Antibody Fv design against a helix-turn-helix protein

The target was a helix-turn-helix domain-containing protein from Gammaproteobacteria: MELSGFLAAMREREELSLRGLKERAADLDHAYIYRLEKGDRTSPSVDVRQKLAQALRLSEREAQVLELLAEQSVDDALYRLMLTDLRTPWEDMRDAARLSFRGERPTTEEAWMKRIQMIQDL

The starting design was an antibody Fv: VH: EVQLVESGGGLVQPGGSLRLSCAASGFTFRRYNMNWVRQAPGKGLEWVSWIVAFIDAIYYADSVKGRFTISRDNAKNSLSLQMNSLRDEDTAVYYCARPRGKSYYYGMEVWGQGTTVTVSS VL: DIQMTQSPSSVSASVGDRVTITCRASQGVSNYLAWYQQKPGKAPKFLIYAADKLQSGVPSRFSGSGSGTDFTLTISSLQPEDFATYYCLQGSYKLRTFGGGTKVEIK

Here is the predicted structure of the unmutated complex.
């Protein structure tokens, strides 16, 4: 999952045009929002991320995912866990996403849960 | 009016297959997570499966994983459950259910009337 | 998986009684808990969401409390229409889990 895909999905969920999102987000540049959703721009500022979270009516967990996606992409299986497993603390999800691997990253939710459990045991 | 209507229940032999459908109306179907829940005769409620609307995620109860497939057709406002390798313990009333809101994870607000599946030799 | 233990399994009560039903999760579920009422031959009716929030149209004699692992549904003054089976549901995890149910019967 990329920041661009996340923003497009959340805007679609809110039934907002790019103009509608700009109007909710007070002074966000329409062309800049478009560039973020296309992947032509990355790493939005803290102020922009806060405005997007409010305008898209993100939950607390969704806002945390937005913050991480502004720094890096997230494997699709881990992304699904971040949004569907609310019993796991965000810090453990975030730390799992940031771990370096010698081999291939996990690609299944089960394999990611094992990584999260290892983090929780530390 | 928000409505869910299940269909496709019936009598089937063990090892057989059946496809359930749920017709949705009165809301923007494609934006909601959708669930199947079942209830065996004289037993409690058992969650079966859900399909998450805004992410590409589908989950099953362990009792049906590998045998049942949930799917949706957003153009037809239809939820489906393909049930293969049916067993006696799959005999139940099957409900489709919708959550309270687009991002609600707390439960199912709207339920259909149910459709009955009977698996017997 | 999160197990939901509901108690009692049944209760005999009279109109006007206070009825308390409990639900215990095997792991913390925060406030991601719902309560349902079901009458014979009918689909479940949604009563309470987020552990303590009353669904629109549900009488104020129903209330929910708790967070984490221990949850309670209370009917402050039982009415004839409240004789039913009650279920809790946890929604904190991708695999949803119902409690076993509590049947409230006429004494």
């Amino acid at each position: 999952m990329e920041l661009s895909g996340f923003l497009a999905a959340m805007r679609e969920r809110e039934e907002l045009s790019l103009r509608g999102l700009k109007e909710r987000a007070a002074d966000l540049d329409h062309a800049y929002i478009y560039r973020l959703e296309k992947g032509d721009r990355t790493s939005p500022s803290v102020d922009v991320r806060q405005k997007l979270a409010q305008a898209l009516r993100l939950s607390e967990r969704e806002a945390q995912v937005l913050e991480l996606l502004a720094e890096q992409s997230v494997d699709d299986a881990l992304y699904r866990l971040m949004l569907t497993d609310l019993r796991t603390p965000w810090e453990d999800m975030r730390d799992a996403a940031r771990l370096s691997f010698r081999g291939e990253r996990p690609t299944t939710e089960e394999a990611w849960m094992k990584r999260i459990q290892m983090i929780q045991d530390l | 009016e928000v409505q869910l209507v299940e269909s496709g229940g019936g009598l089937v032999q063990p090892g057989g297959s059946l496809r359930l459908s749920c017709a949705a109306s009165g809301f923007t179907f494609r934006r909601y997570n959708m669930n199947w829940v079942r209830q065996a005769p004289g037993k409690g409620l058992e969650w079966v499966s859900w399909i998450v609307a805004f992410i590409d995620a589908i989950y099953y109860a362990d009792s049906v994983k590998g045998r049942f497939t949930i799917s949706r057709d957003n153009a037809k406002n239809s939820l489906s459950l393909q049930m293969n390798s049916l067993r006696d313990e799959d005999t139940a009333v099957y409900y489709c259910a919708r959550p309270r809101g687009k991002s609600y994870y707390y439960g199912m607000e709207v339920w259909g009337q149910g459709t009955t599946v009977t698996v017997s030799s | 998986d999160i197990q939901m233990t509901q108690s009692p399994s049944s209760v005999s009560a009279s109109v006007g009684d206070r009825v308390t039903i409990t639900c215990r999760a095997s792991q913390g579920v925060s406030n991601y808990l719902a309560w349902y009422q079901q009458k014979p031959g009918k689909a479940p009716k949604f009563l309470i969401y987020a552990a303590d929030k009353l669904q629109s149209g549900v009488p104020s004699r129903f209330s929910g409390s708790g967070s984490g692992t221990d949850f309670t549904l209370t009917i402050s003054s039982l009415q004839p229409e409240d004789f039913a089976t009650y279920y809790c549901l946890q929604g904190s995890y991708k695999l949803r889990t119902f409690g076993g149910g509590t049947k409230v019967e006429i004494k």

Residues marked heavy or light belong to the antibody, and numbering is sequential along each chain. All structures and outcomes were computed, and none was tested at the bench.

The site included a charged target patch from Glu12 to Glu15, met by the heavy chain, and a stretch from Tyr79 to Arg87, which both chains contacted along with nearby Glu109.

Step 1. As a result of light Lys94Arg, predicted affinity decreased. In CDR-L3, the lysine had formed a salt bridge with target Glu109 and a backbone-to-backbone hydrogen bond with target Thr84. Arginine kept the charge, but the variant could not be placed reliably, so any role for its bulkier tip remained a guess. The starting design stayed the incumbent, the best so far.

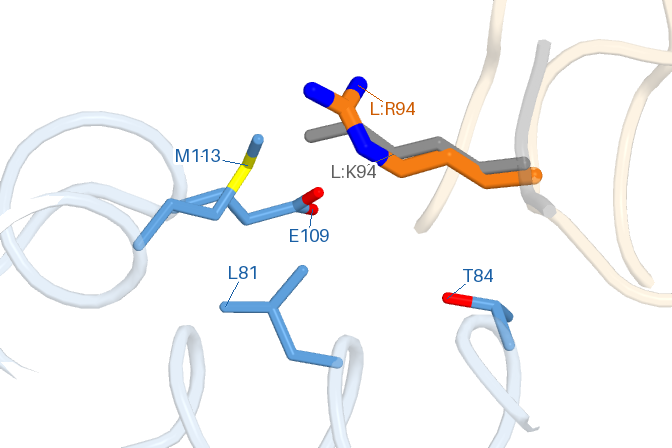
Light Lys94Arg, with the old side chain in gray, the new in orange, and target Leu81, Thr84, Glu109 and Met113 in blue. Only one of the repeated predictions is pictured each time, with dashes for its possible hydrogen bonds; a bond that most other predictions lack is treated as absent in the text.

Step 2. Heavy Arg31Lys with heavy Lys102Tyr rendered the modelled binder far less sticky toward the target. Arg31 in CDR-H1 and Lys102 in CDR-H3 had each hydrogen-bonded to the backbone of target Arg13, while pairing with target Glu15 and Glu14 respectively. Tyrosine cannot form a salt bridge, which may have mattered, but no dependable structure emerged and neither change could be blamed alone. Both were dropped.

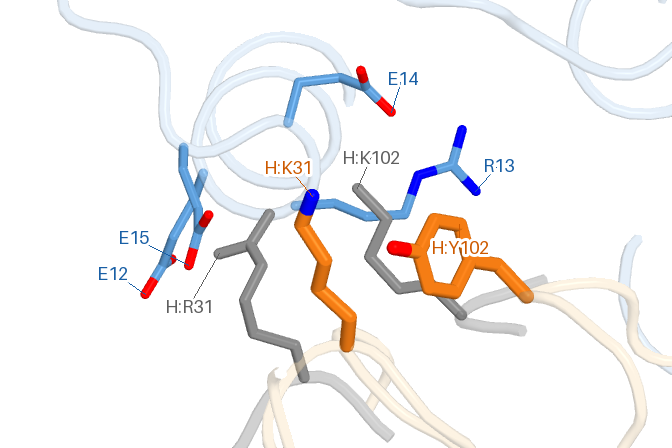
Heavy Arg31Lys and Lys102Tyr, with target Glu12, Arg13, Glu14 and Glu15.

Step 3. Against the target, the heavy Tyr104Phe variant was predicted to perform on par with the incumbent. This CDR-H3 tyrosine had made no lasting contact, whereas phenylalanine, lacking the hydroxyl, lay against target Leu83. Elsewhere, heavy Arg31 lost its salt bridge to target Glu15. The change was not kept.

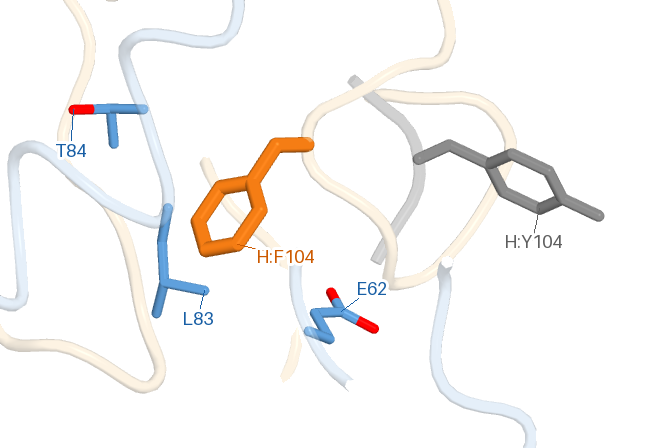
Heavy Tyr104Phe, with the old binder laid onto the new pose beside target Glu62, Leu83 and Thr84.

Step 4. With heavy Tyr59Gln, predicted affinity fell sharply. The CDR-H2 tyrosine had rested against target Thr84 and Glu109 and hydrogen-bonded to both. Glutamine can also hydrogen-bond but lacks the ring's reach and flat surface, a plausible reason for the loss. The variant had no trustworthy binding position and was discarded.

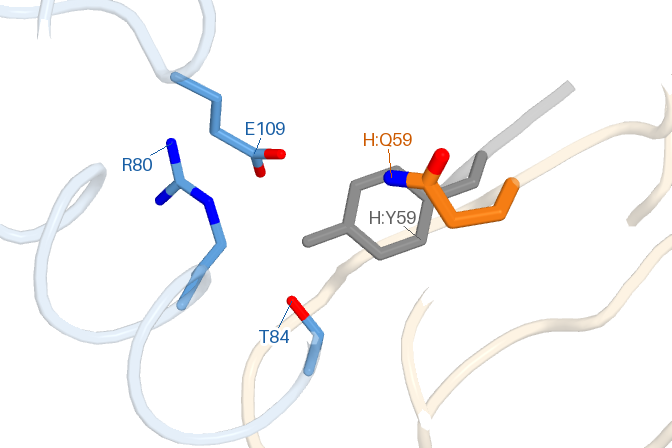
Heavy Tyr59Gln, with target Arg80, Thr84 and Glu109.

Step 5. Heavy Phe54Arg made the binder much less sticky in the prediction. The CDR-H2 ring had lain against target Arg13, so an arginine there would probably have brought positive charges together. The modelled complex was too uncertain to confirm this, and phenylalanine stayed.

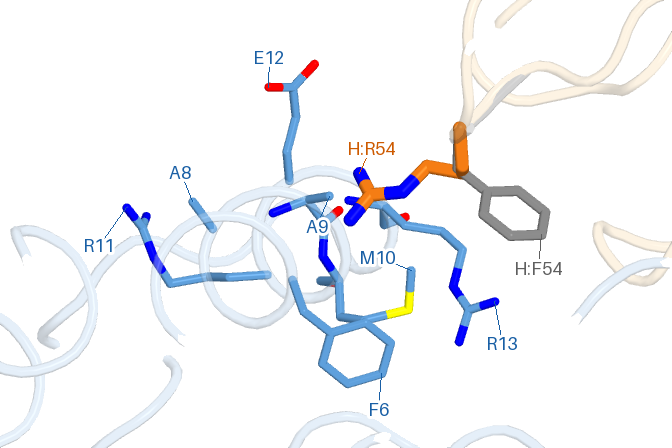
Heavy Phe54Arg, with the variant laid onto the earlier design's pose near target Ala9, Met10 and Arg13.

Step 6. The variant carrying heavy Arg31Ala and heavy Tyr59Glu was computed to perform about as well as the incumbent. Ala31 still touched target Arg13 but gave up arginine's polar contacts, and Glu59 sat near the like charge of target Glu109. Heavy Lys102 gained a backbone hydrogen bond to target Arg13, heavy Tyr105 traded contact with target Leu86 for a hydrogen bond to target Glu62, and light Lys94 lost its backbone bond to target Thr84. A benefit at 31 may have masked a cost at 59, but neither change was tried alone. Neither was kept.

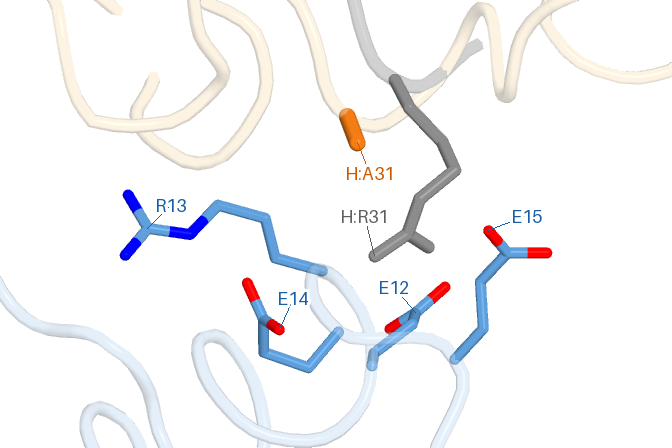
Heavy Arg31Ala, with target Glu12, Arg13, Glu14 and Glu15.

Step 7. As a result of heavy Arg31Thr, predicted affinity increased greatly. Threonine stayed against target Arg13 but lost the hydrogen bond to its backbone and the salt bridge to target Glu15, so the contacts did not explain the gain. A short, branched side chain may simply have fitted more easily than a long, flexible one. This variant became the incumbent.

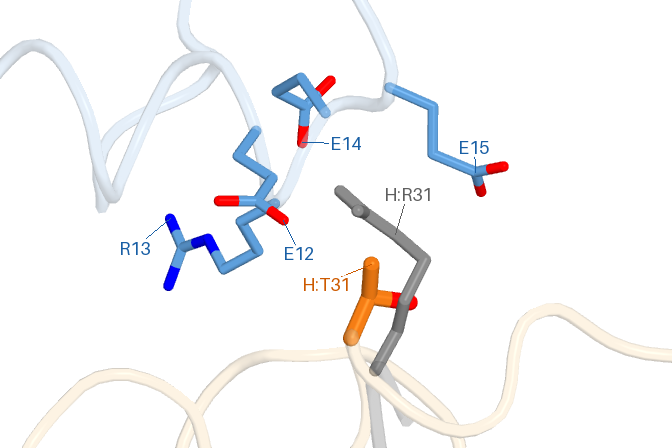
Heavy Arg31Thr, with target Glu12, Arg13, Glu14 and Glu15.

Step 8. Heavy Tyr59Met left the modelled binder far less sticky toward the target. Methionine offers hydrophobic bulk, but neither the ring nor the hydroxyl with which tyrosine had engaged target Thr84 and Glu109. As with glutamine, no reliable arrangement was found, suggesting that a flexible chain was a poor substitute. Tyrosine was retained.

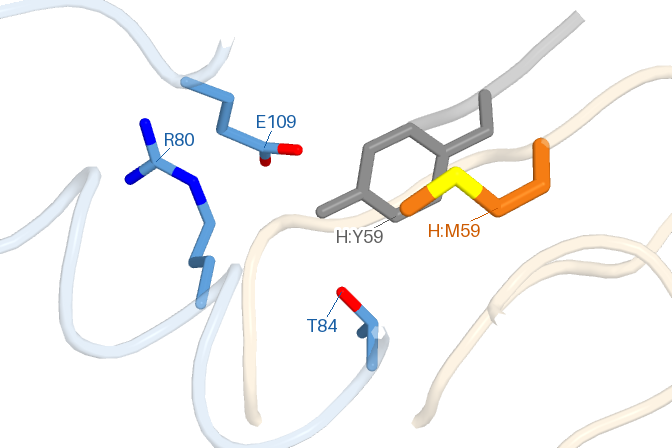
Heavy Tyr59Met, with target Arg80, Thr84 and Glu109.

Step 9. Against the target, the variant with heavy Tyr104Phe and heavy Tyr105Asn was predicted to outperform the incumbent. Tyr104 by then touched target Leu83, and Phe104 extended this to target Thr84 and Leu86, a largely nonpolar surface suited to a plain ring. Tyr105 had contacted that same Leu86, while Asn105 made no stable contact. Heavy Trp50, Ile55 and Ala57 lost contact with target Thr84, Leu83 and Arg80 respectively. The smaller asparagine may have made room for phenylalanine, but the gain belonged to the pair, and both were carried forward.

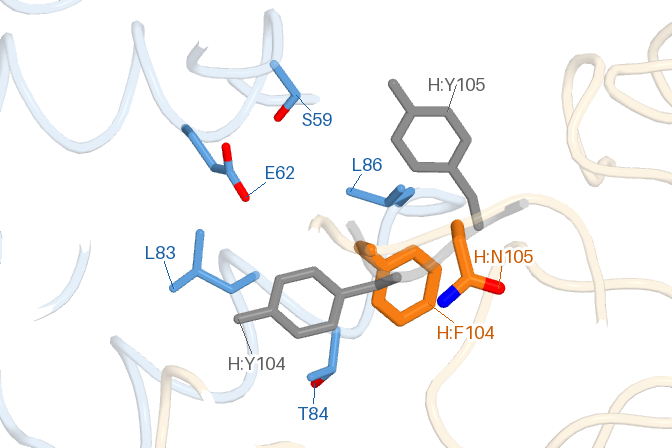
Heavy Tyr104Phe and Tyr105Asn, with target Ser59, Glu62, Leu83, Thr84 and Leu86.

Step 10. When light Lys94Arg was applied to this incumbent, predicted affinity decreased. Arginine preserved the backbone bond to target Thr84 and the salt bridge to target Glu109, pressed against both residues, and added a bridge to target Glu110. These richer contacts did not account for the decline, and lysine stayed.

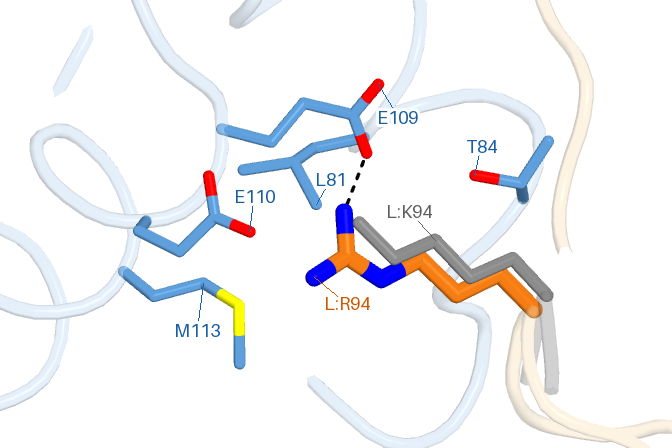
Light Lys94Arg, with target Leu81, Thr84, Glu109, Glu110 and Met113.

Step 11. Heavy Lys102Pro rendered the binder less sticky in the model. Proline still touched target Arg13, but lost the hydrogen bond to its backbone and lysine's salt bridge, by then with target Glu15. The contacts shed by heavy Trp50, Ile55 and Ala57 returned, while heavy Phe104 left target Thr84. Proline's lack of a charge or hydrogen-bond donor probably contributed, and the change was rejected.

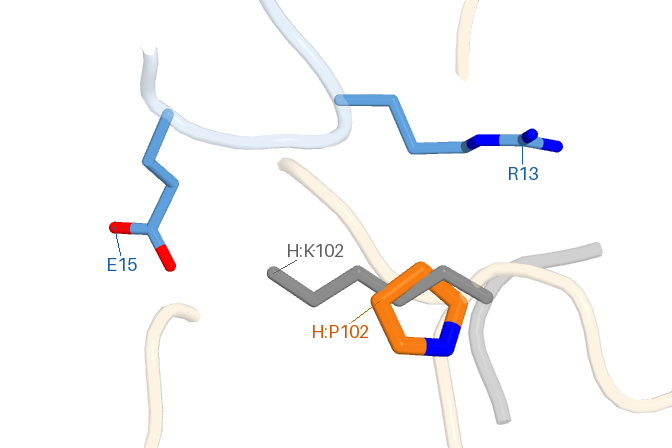
Heavy Lys102Pro, with target Arg13 and Glu15.

Step 12. The variant combining heavy Arg30Lys and light Lys94Arg was predicted to perform worse than the incumbent. Lys30 in CDR-H1 maintained the salt bridge to target Glu12, and Arg94 maintained the bonds to target Thr84 and Glu109, so the contacts offered no clear cause. The result matched the earlier Lys94Arg steps and left the effect of Arg30Lys unknown. Both were dropped.

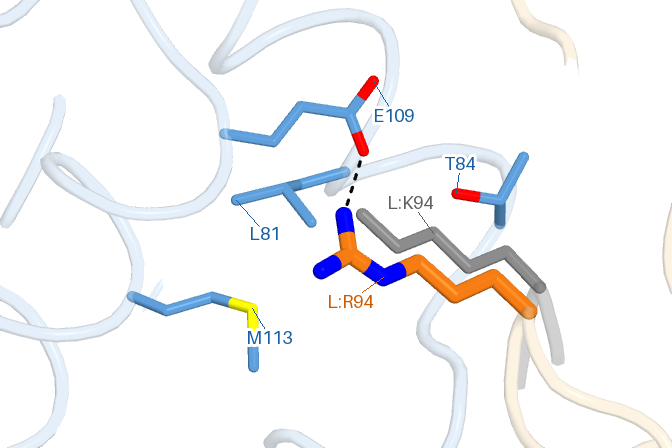
Light Lys94Arg, with target Leu81, Thr84, Glu109 and Met113.

Step 13. After heavy Ala53Ser, predicted affinity held. Neither residue at this CDR-H2 position made persistent contact with the target, so the added hydroxyl apparently had nothing there to engage. The incumbent stood.

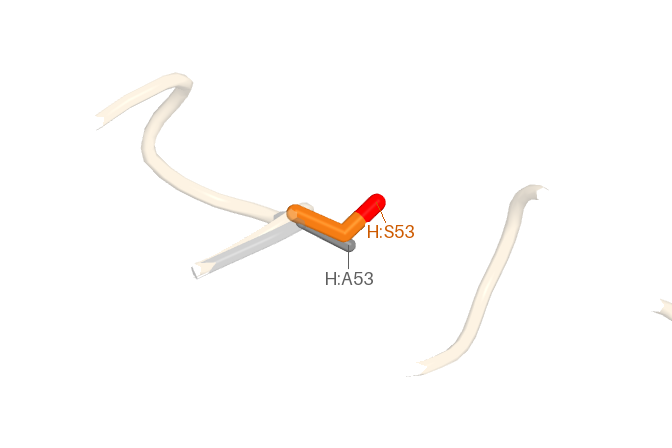
Heavy Ala53Ser, with no target residue close enough to be drawn.

Step 14. Heavy Thr31His made the modelled binder far less sticky. Threonine had only leaned on target Arg13, whereas histidine also touched target Glu15 and hydrogen-bonded to the target backbone at Glu12 and Arg13. Heavy Trp50 and Ala57 regained their contacts, and heavy Phe104 lost target Thr84. The larger side chain may have shifted the binder unfavorably, although its own contacts did not explain the loss. Threonine stayed.

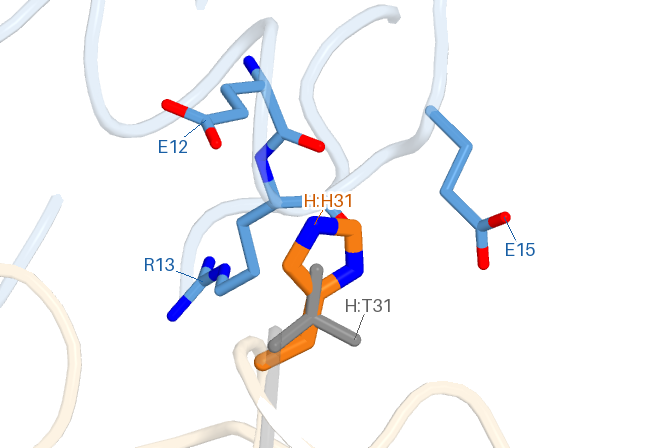
Heavy Thr31His, with target Glu12, Arg13 and Glu15.

The best design carried heavy Arg31Thr, Tyr104Phe and Tyr105Asn. It had a confidently modelled interface and was predicted to bind far better than the start.

Final sequence: VH: EVQLVESGGGLVQPGGSLRLSCAASGFTFRTYNMNWVRQAPGKGLEWVSWIVAFIDAIYYADSVKGRFTISRDNAKNSLSLQMNSLRDEDTAVYYCARPRGKSFNYGMEVWGQGTTVTVSS VL: DIQMTQSPSSVSASVGDRVTITCRASQGVSNYLAWYQQKPGKAPKFLIYAADKLQSGVPSRFSGSGSGTDFTLTISSLQPEDFATYYCLQGSYKLRTFGGGTKVEIK

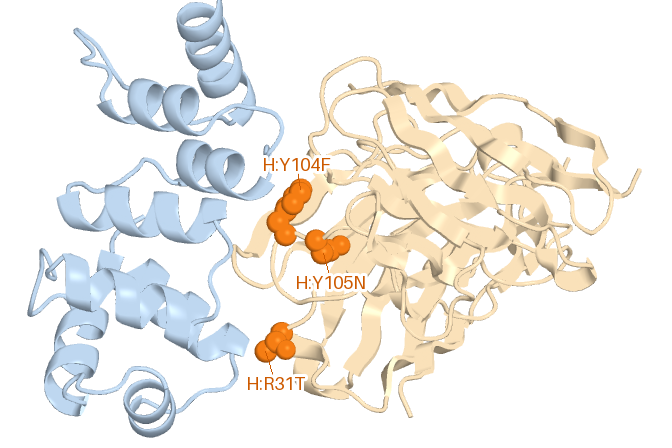
The final complex, with the target in pale blue, the binder in pale orange and the side chains that differ from the start as orange spheres.

At the target's charged patch, the predictions favored a compact threonine at heavy 31 and an aromatic ring at heavy 54 against target Arg13, with positive side chains at heavy 30 and 102 for target Glu12 and Glu15. Over target Leu83, Thr84 and Leu86, they favored heavy Phe104 together with the smaller heavy Asn105. Target Thr84 and Glu109 were best served by the ring and hydroxyl of heavy Tyr59 and by lysine at light 94. Light Gln27, Tyr32, Ser92 and Tyr93 held target Asp85 to Arg87 but were never varied.

The predictions disfavored arginine or histidine at heavy 31, arginine at heavy 54 or light 94, glutamine or methionine at heavy 59, and proline at heavy 102. Extra hydrogen bonds or salt bridges did not by themselves signal higher predicted affinity.